Substitutions in a minibinder against a bacterial HNH endonuclease

The target was a bacterial HNH endonuclease, possibly a single domain of it.

Target sequence: MSFILVKNKNNTTGKTLPTGYTSWLDFWEKSKRKKALVCERMLCKNTAEVGGHVIKSGEGNKEYILPLCKDCNHTSNIEEFKAWESDLIAVKN

Starting binder sequence: DELEAELAKSDAGLSPDEKLGRQLLRFGLRQLKKLRKLMKKKGTKNRRAINRYKRQMKALRAARGKSPEAIPMVVMEIKRQIVIIKRLMAQ

Predicted structure:
């Protein structure tokens, strides 16, 4: 397990939600087989509200889903933040 | 208590990993203190909620001596348990 730097993907080139899921958060919960209880930004106190699209530092534009609150997922939040790598779900092409 | 006094000290001279660890411990403590105030305000009698709170305070205090990798795990669990405790309080 590692604690790594990620950032919000701030453009509209994200992947389409796979068939059979009601939301990206639902996709994350089913993929991890657990409930997304909390915003996964390490120092955030809020509950999870969305499946946020993030990029790992150093991997270019490869896209992952991470549970976030709406505030942390807001497009104005461009700063890198630390998250558990094991809580990321890759978006398959 | 001893954790509160330790975390009130300056971060001057600490490595980046040490500063992050202390930041996470301060965050965890702040969240548990807010929860305790809420539990007192609501007059919570739910034994499971109270026991979970006490367990998380114990875990946070024990995290002082843990590795930099272990502190984030403890704090993430505290965040999850706070959600669970709040749901128990609503029952």
């Amino acid at each position: 397990m590692s604690f790594i730097l990620v950032k919000n993907k701030n453009n509209t080139t994200g992947k389409t939600l796979p068939t059979g899921y009601t939301s990206w958060l639902d996709f994350w919960e089913k993929s991890k087989r657990k409930k997304a209880l909390v915003c996964e930004r390490m120092l955030c106190k809020n509950t999870a509200e969305v499946g946020g699209h993030v990029i790992k530092s150093g991997e270019g534009n490869k896209e992952y889903i991470l549970p976030l609150c709406k505030d942390c997922n807001h497009t104005s939040n461009i700063e890198e933040f630390k998250a558990w790598e094991s809580d990321l779900i890759a978006v398959k092409n | 208590d001893e954790l509160e006094a330790e975390l009130a000290k300056s971060d001057a001279g600490l490595s980046p990993d040490e500063k992050l660890g202390r930041q996470l411990l301060r965050f965890g403590l702040r969240q548990l203190k807010k929860l305790r105030k809420l539990m007192k305000k609501k007059g919570t009698k739910n034994r499971r909620a109270i026991n979970r709170y006490k367990r998380q305070m114990k875990a946070l205090r024990a995290a002082r001596g843990k590795s930099p990798e272990a502190i984030p795990m403890v704090v993430m669990e505290i965040k999850r348990q706070i959600v669970i405790i709040k749901r128990l309080m609503a029952q």

Everything said here about structures and outcomes comes from computational prediction, and nothing was measured.

The first design carried R87I, in helix 4 of the binder, where the arginine only grazed target L37. It scored level with the starting sequence, which remained the working design. The isoleucine made no lasting target contact, suggesting that this position contributed little.

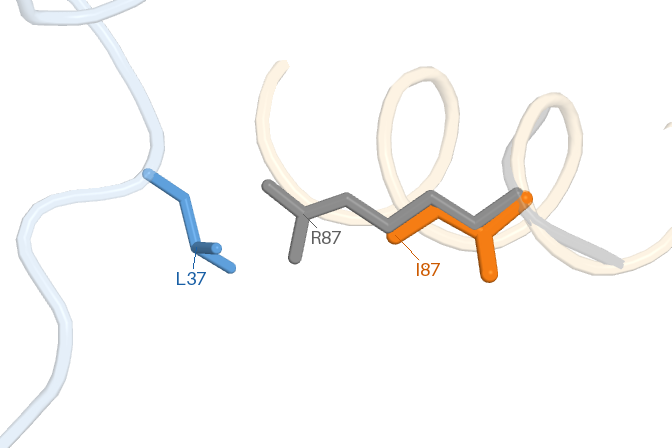
R87I beside target L37, with the old side chain in gray, the new one in orange and the target in blue. Dashes in these pictures mark polar contacts in a single prediction; the text follows the consensus of the predictions, so the two can differ.

Q31Y replaced a glutamine in binder helix 2 that lightly brushed target K45. The design scored far below the working design and was dropped. The calculation could not place it reliably on the target. Perhaps the ring was too bulky for this spot, but there were no dependable contacts to confirm that.

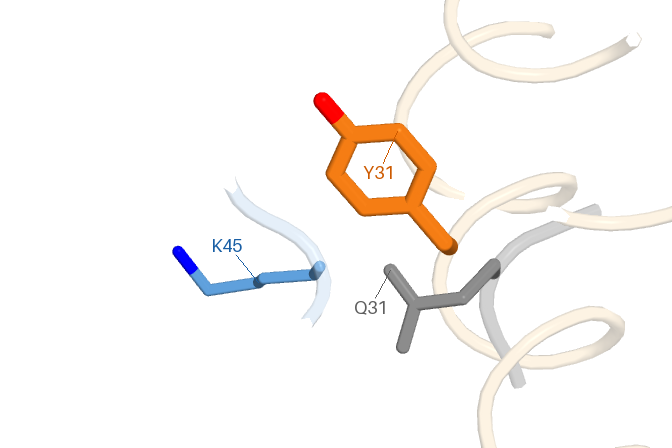
Q31Y laid onto the earlier design's pose, with target K45.

L20F changed a helix 2 leucine that rested against target K82. This design outperformed the starting sequence in silico and became the working design. The phenylalanine kept the K82 contact and also reached target F3, M42 and L43, while binder M73 picked up target M1. The larger ring probably covered a hydrophobic patch that leucine could not span.

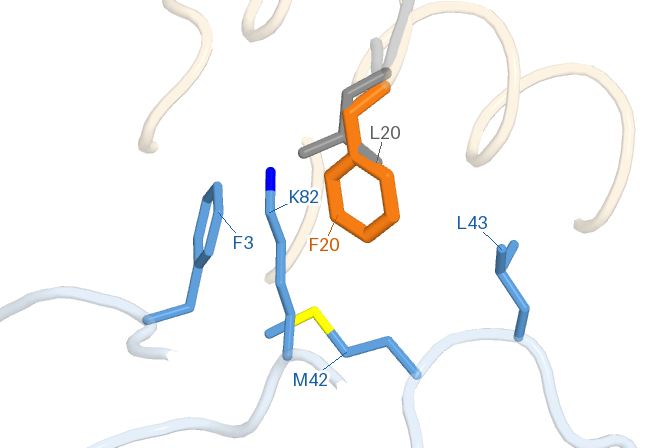
L20F with target F3, M42, L43 and K82.

With F20 in place, M76L altered a helix 4 methionine lying against target E40 and M42. The calculation had no real preference, and M76 stayed. The leucine touched target F3, M42 and W84. Binder V75 and V83 gained contacts with target M42 and L37, respectively, and binder K79 added a hydrogen bond to the M42 backbone. However, binder P72 lost target M42 and binder M73 lost target M1, so gains and losses may have cancelled.

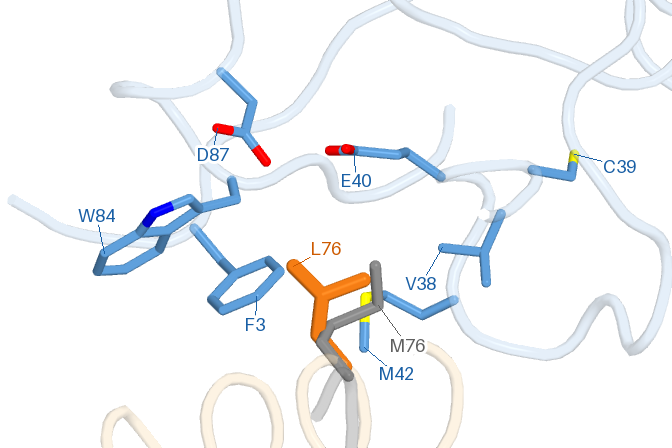
M76L among target residues including F3, E40, M42 and W84.

R36K exchanged a helix 2 arginine that had no persistent contact with the target. The result was comparable by the score, and the substitution was not kept. The lysine was equally uninvolved, and the loss of the contact between binder M73 and target M1 had no evident cost.

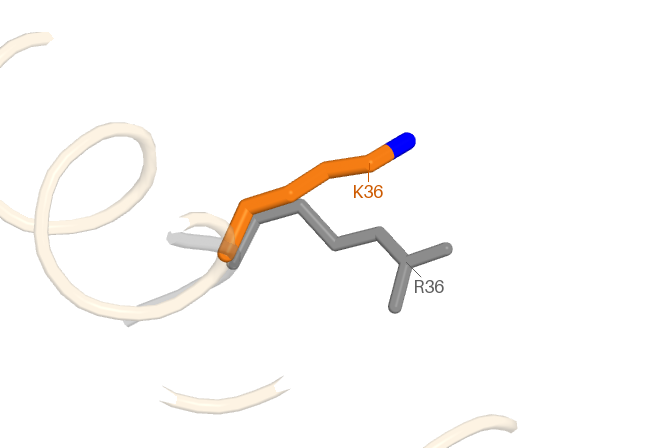
R36K, with no target residue near enough to draw.

K33R, also in helix 2, replaced a lysine that did not regularly touch the target. The design scored about even with the working design, which stayed as it was. Arginine found no steady partner either, so exchanging positive side chains here presumably left the interface alone.

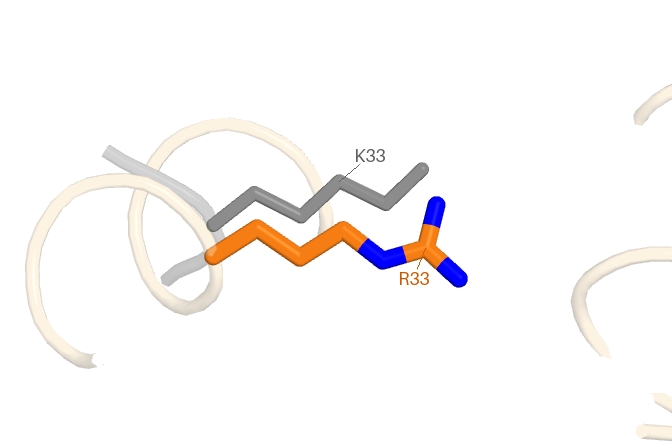
K33R, with no target residue within drawing range.

K79E reversed the charge of a helix 4 lysine that lay against target V38 and hydrogen bonded to the backbone of target C39, R41 and C44. The calculation strongly disfavored the design, and K79 was retained. No trustworthy binding arrangement emerged. A lysine ammonium group can donate hydrogen bonds to a cluster of backbone carbonyl oxygens, whereas glutamate cannot and would probably be repelled by them.

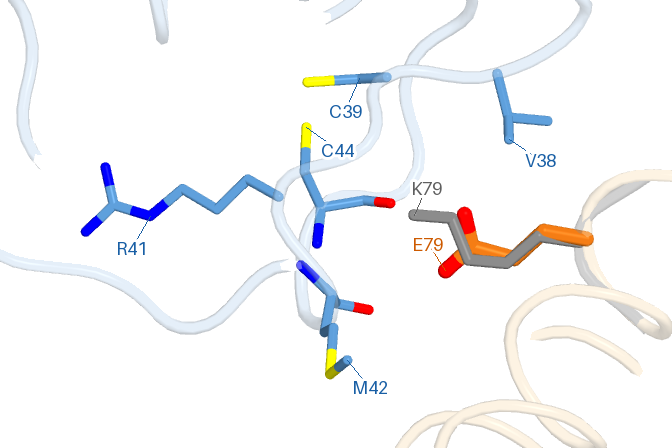
K79E laid onto the earlier design's pose, with target V38, C39, R41, M42 and C44.

K79Y put an aromatic ring in place of that same lysine at the target's V38 to C44 loop. This design was also far inferior by the score and was discarded. Its position on the target was again uncertain. Since tyrosine is neutral, charge repulsion alone could not explain both results. More likely, the loop needed the slender, positively charged hydrogen bond donor that both substitutions removed.

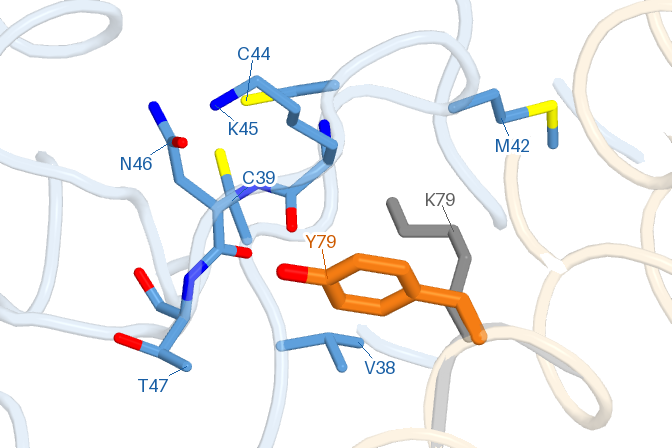
K79Y laid onto the earlier design's pose, with target residues including V38, C39, M42 and C44.

R80I replaced a helix 4 arginine that touched target V38 and sat near the like charge of target K34. The design underperformed in silico, so R80 stayed. Isoleucine kept the V38 contact, but binder M73 lost target M1 and binder I84 lost target L37. Any relief of repulsion was apparently outweighed, perhaps because the short, beta-branched side chain supported the neighboring packing less well.

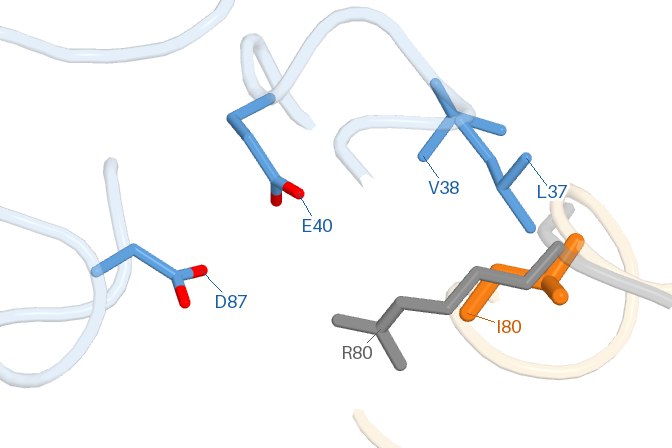
R80I with target L37, V38, E40 and D87.

I84V shortened a helix 4 isoleucine that leaned on target L37. The outcome was essentially unchanged, and I84 was kept. Valine only skimmed L37, which suggested that close packing from this position was not critical.

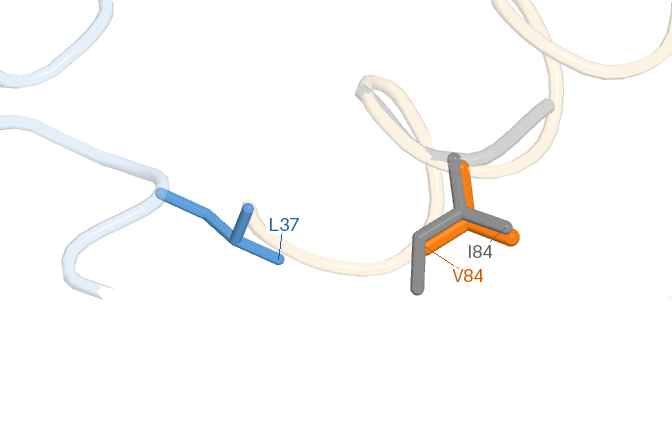
I84V beside target L37.

F27Y added a hydroxyl to a helix 2 phenylalanine that lay across target L43, C44 and K45. It scored far below the working design and was set aside. The tyrosine hydrogen bonded to the backbone of C44 and K45 but packed only against L43. Binder K79 gained a hydrogen bond to the target M42 backbone, while binder F20 lost target L43 and binder P72 lost target M42. Accommodating the hydroxyl may have disturbed nonpolar packing that was worth more than the new bonds.

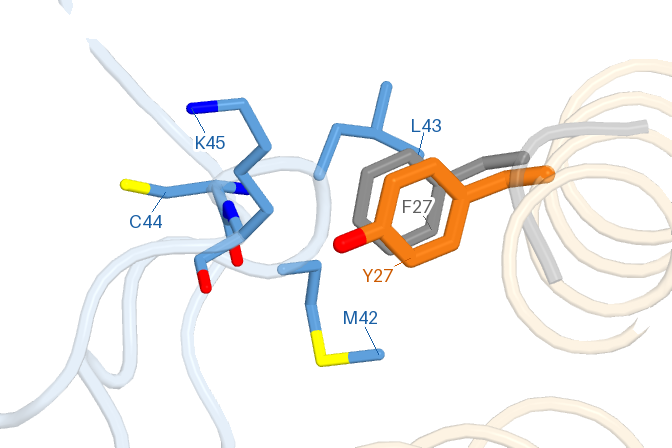
F27Y with target M42, L43, C44 and K45.

F27R exchanged the same ring, over target L43 to K45, for a flexible, charged side chain. The design was inferior by the score and was not adopted. Arginine touched L43 and hydrogen bonded to its backbone, but gave up C44 and K45. Binder R80 gained a salt bridge with target E40. Binder K79 bonded to the target M42 backbone, yet lost its contact with target V38 and its bonds to C39 and R41. A polar group at position 27 again seemed to unsettle contacts elsewhere.

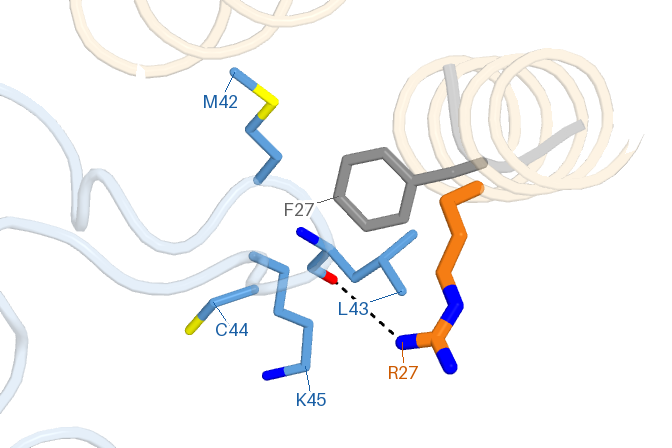
F27R with target M42, L43, C44 and K45.

P72G removed a helix 4 proline that sat against target F3, M42 and W84. The calculation favored this design, and it became the working design, now carrying L20F and P72G. Glycine made only glancing contact with W84, but binder E69 now packed against target F3 and W84, while binder F20 lost target L43. Removing the rigid proline ring may have let this part of the helix settle differently against the target's aromatic residues.

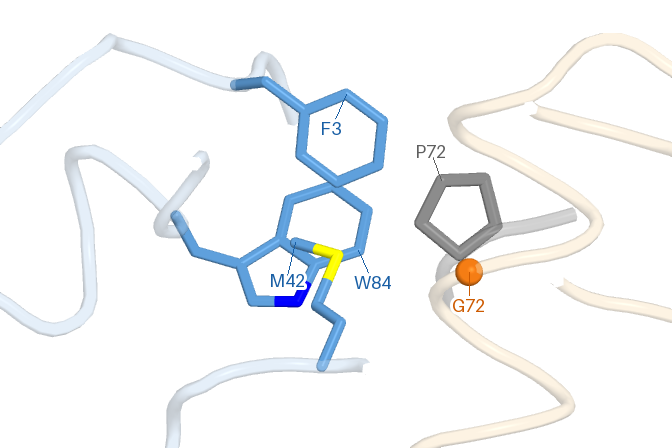
P72G with target F3, M42 and W84.

On this background, F27W enlarged the helix 2 ring that still covered target L43, C44 and K45. It underperformed the working design in silico, and F27 was retained. Tryptophan kept those contacts and added a hydrogen bond to the L43 backbone, while binder M76 gained target W84. These contacts did not explain the decline. Taken with tyrosine and arginine, the result suggested a site suited to phenylalanine's size and lack of polar groups.

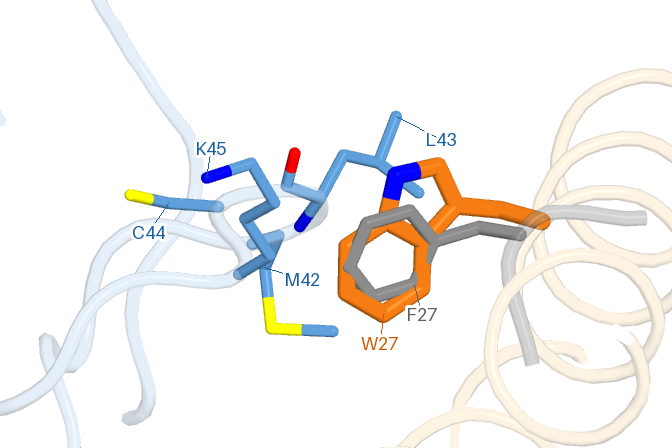
F27W with target M42, L43, C44 and K45.

R80K changed the helix 4 arginine, which in the working design now rested on target L37 and V38. The two designs scored alike, and R80 remained. Lysine preserved both contacts, probably because its long aliphatic stem resembles arginine's. Elsewhere, binder F20 regained target L43, binder L24 moved from target L43 to F3, and binder K79 added a hydrogen bond to the target M42 backbone.

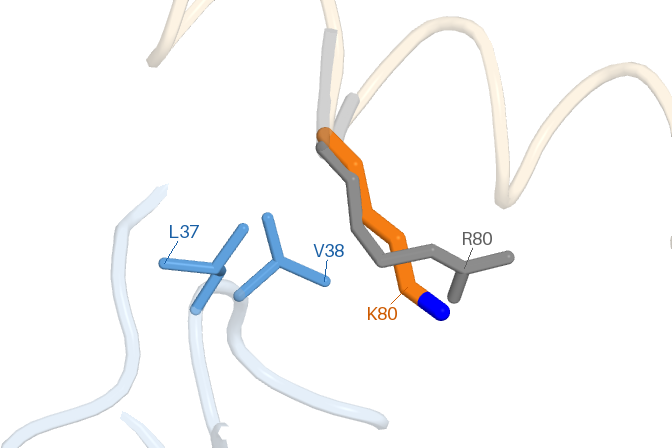
R80K with target L37 and V38.

R80Y placed an aromatic side chain at the same position over target L37 and V38. The calculation neither favored nor disfavored it, leaving the working design unchanged. Tyrosine kept both contacts, reached target K34 and hydrogen bonded to the backbone of target K35. Binder F20, L24 and M76 gained target L43, F3 and V38, respectively, with no net predicted benefit. Because arginine, lysine and tyrosine were comparable while isoleucine had scored lower on the earlier background, reach or shape probably mattered more here than charge.

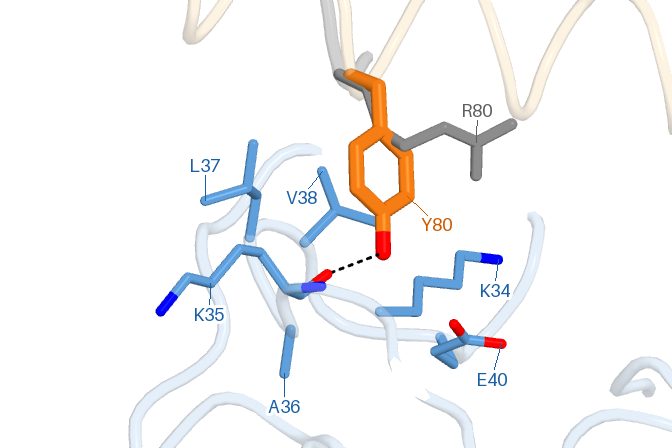
R80Y among target residues including K34, K35, L37 and V38.

The best design overall combined L20F and P72G. It scored far above the starting design, and its interface was predicted with confidence.

Final binder sequence: DELEAELAKSDAGLSPDEKFGRQLLRFGLRQLKKLRKLMKKKGTKNRRAINRYKRQMKALRAARGKSPEAIGMVVMEIKRQIVIIKRLMAQ

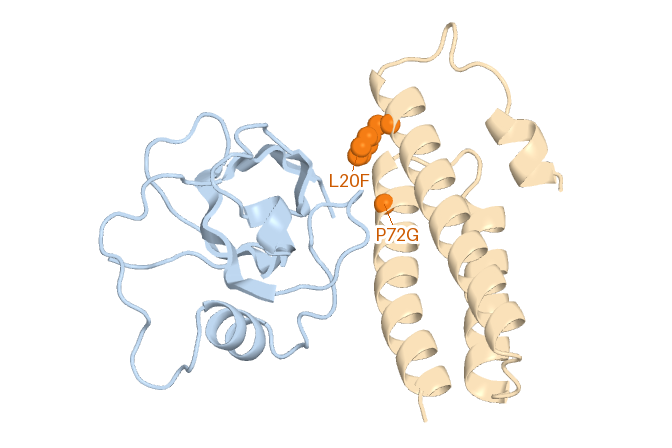
The whole final complex, with the target in pale blue, the binder in pale orange and the L20F and P72G substitutions as orange spheres.

Against this target, the predictions favored a binder whose helices 2 and 4 covered the target's L37 to K45 loop and its strand residues F3, K82 and W84. The most demanding of the binder's main contact positions were 79, where lysine donated hydrogen bonds to the loop backbone, and 27, where phenylalanine lay over target L43 to K45. Phenylalanine was preferred to leucine at binder position 20, facing target F3, M42 and K82. Glycine was preferred to proline at 72, with binder E69 packing against target F3 and W84. Binder position 76 accepted methionine or leucine, 84 accepted isoleucine or valine, and 80 accepted a long side chain, charged or aromatic. Binder Q23, L24 and M73 also made contacts but were not varied, and the substitutions at 33, 36 and 87 made little difference.

The predictions argued against glutamate or tyrosine at binder position 79, tyrosine at 31, isoleucine at 80, and larger or more polar side chains at 27, even when those formed new hydrogen bonds to the target.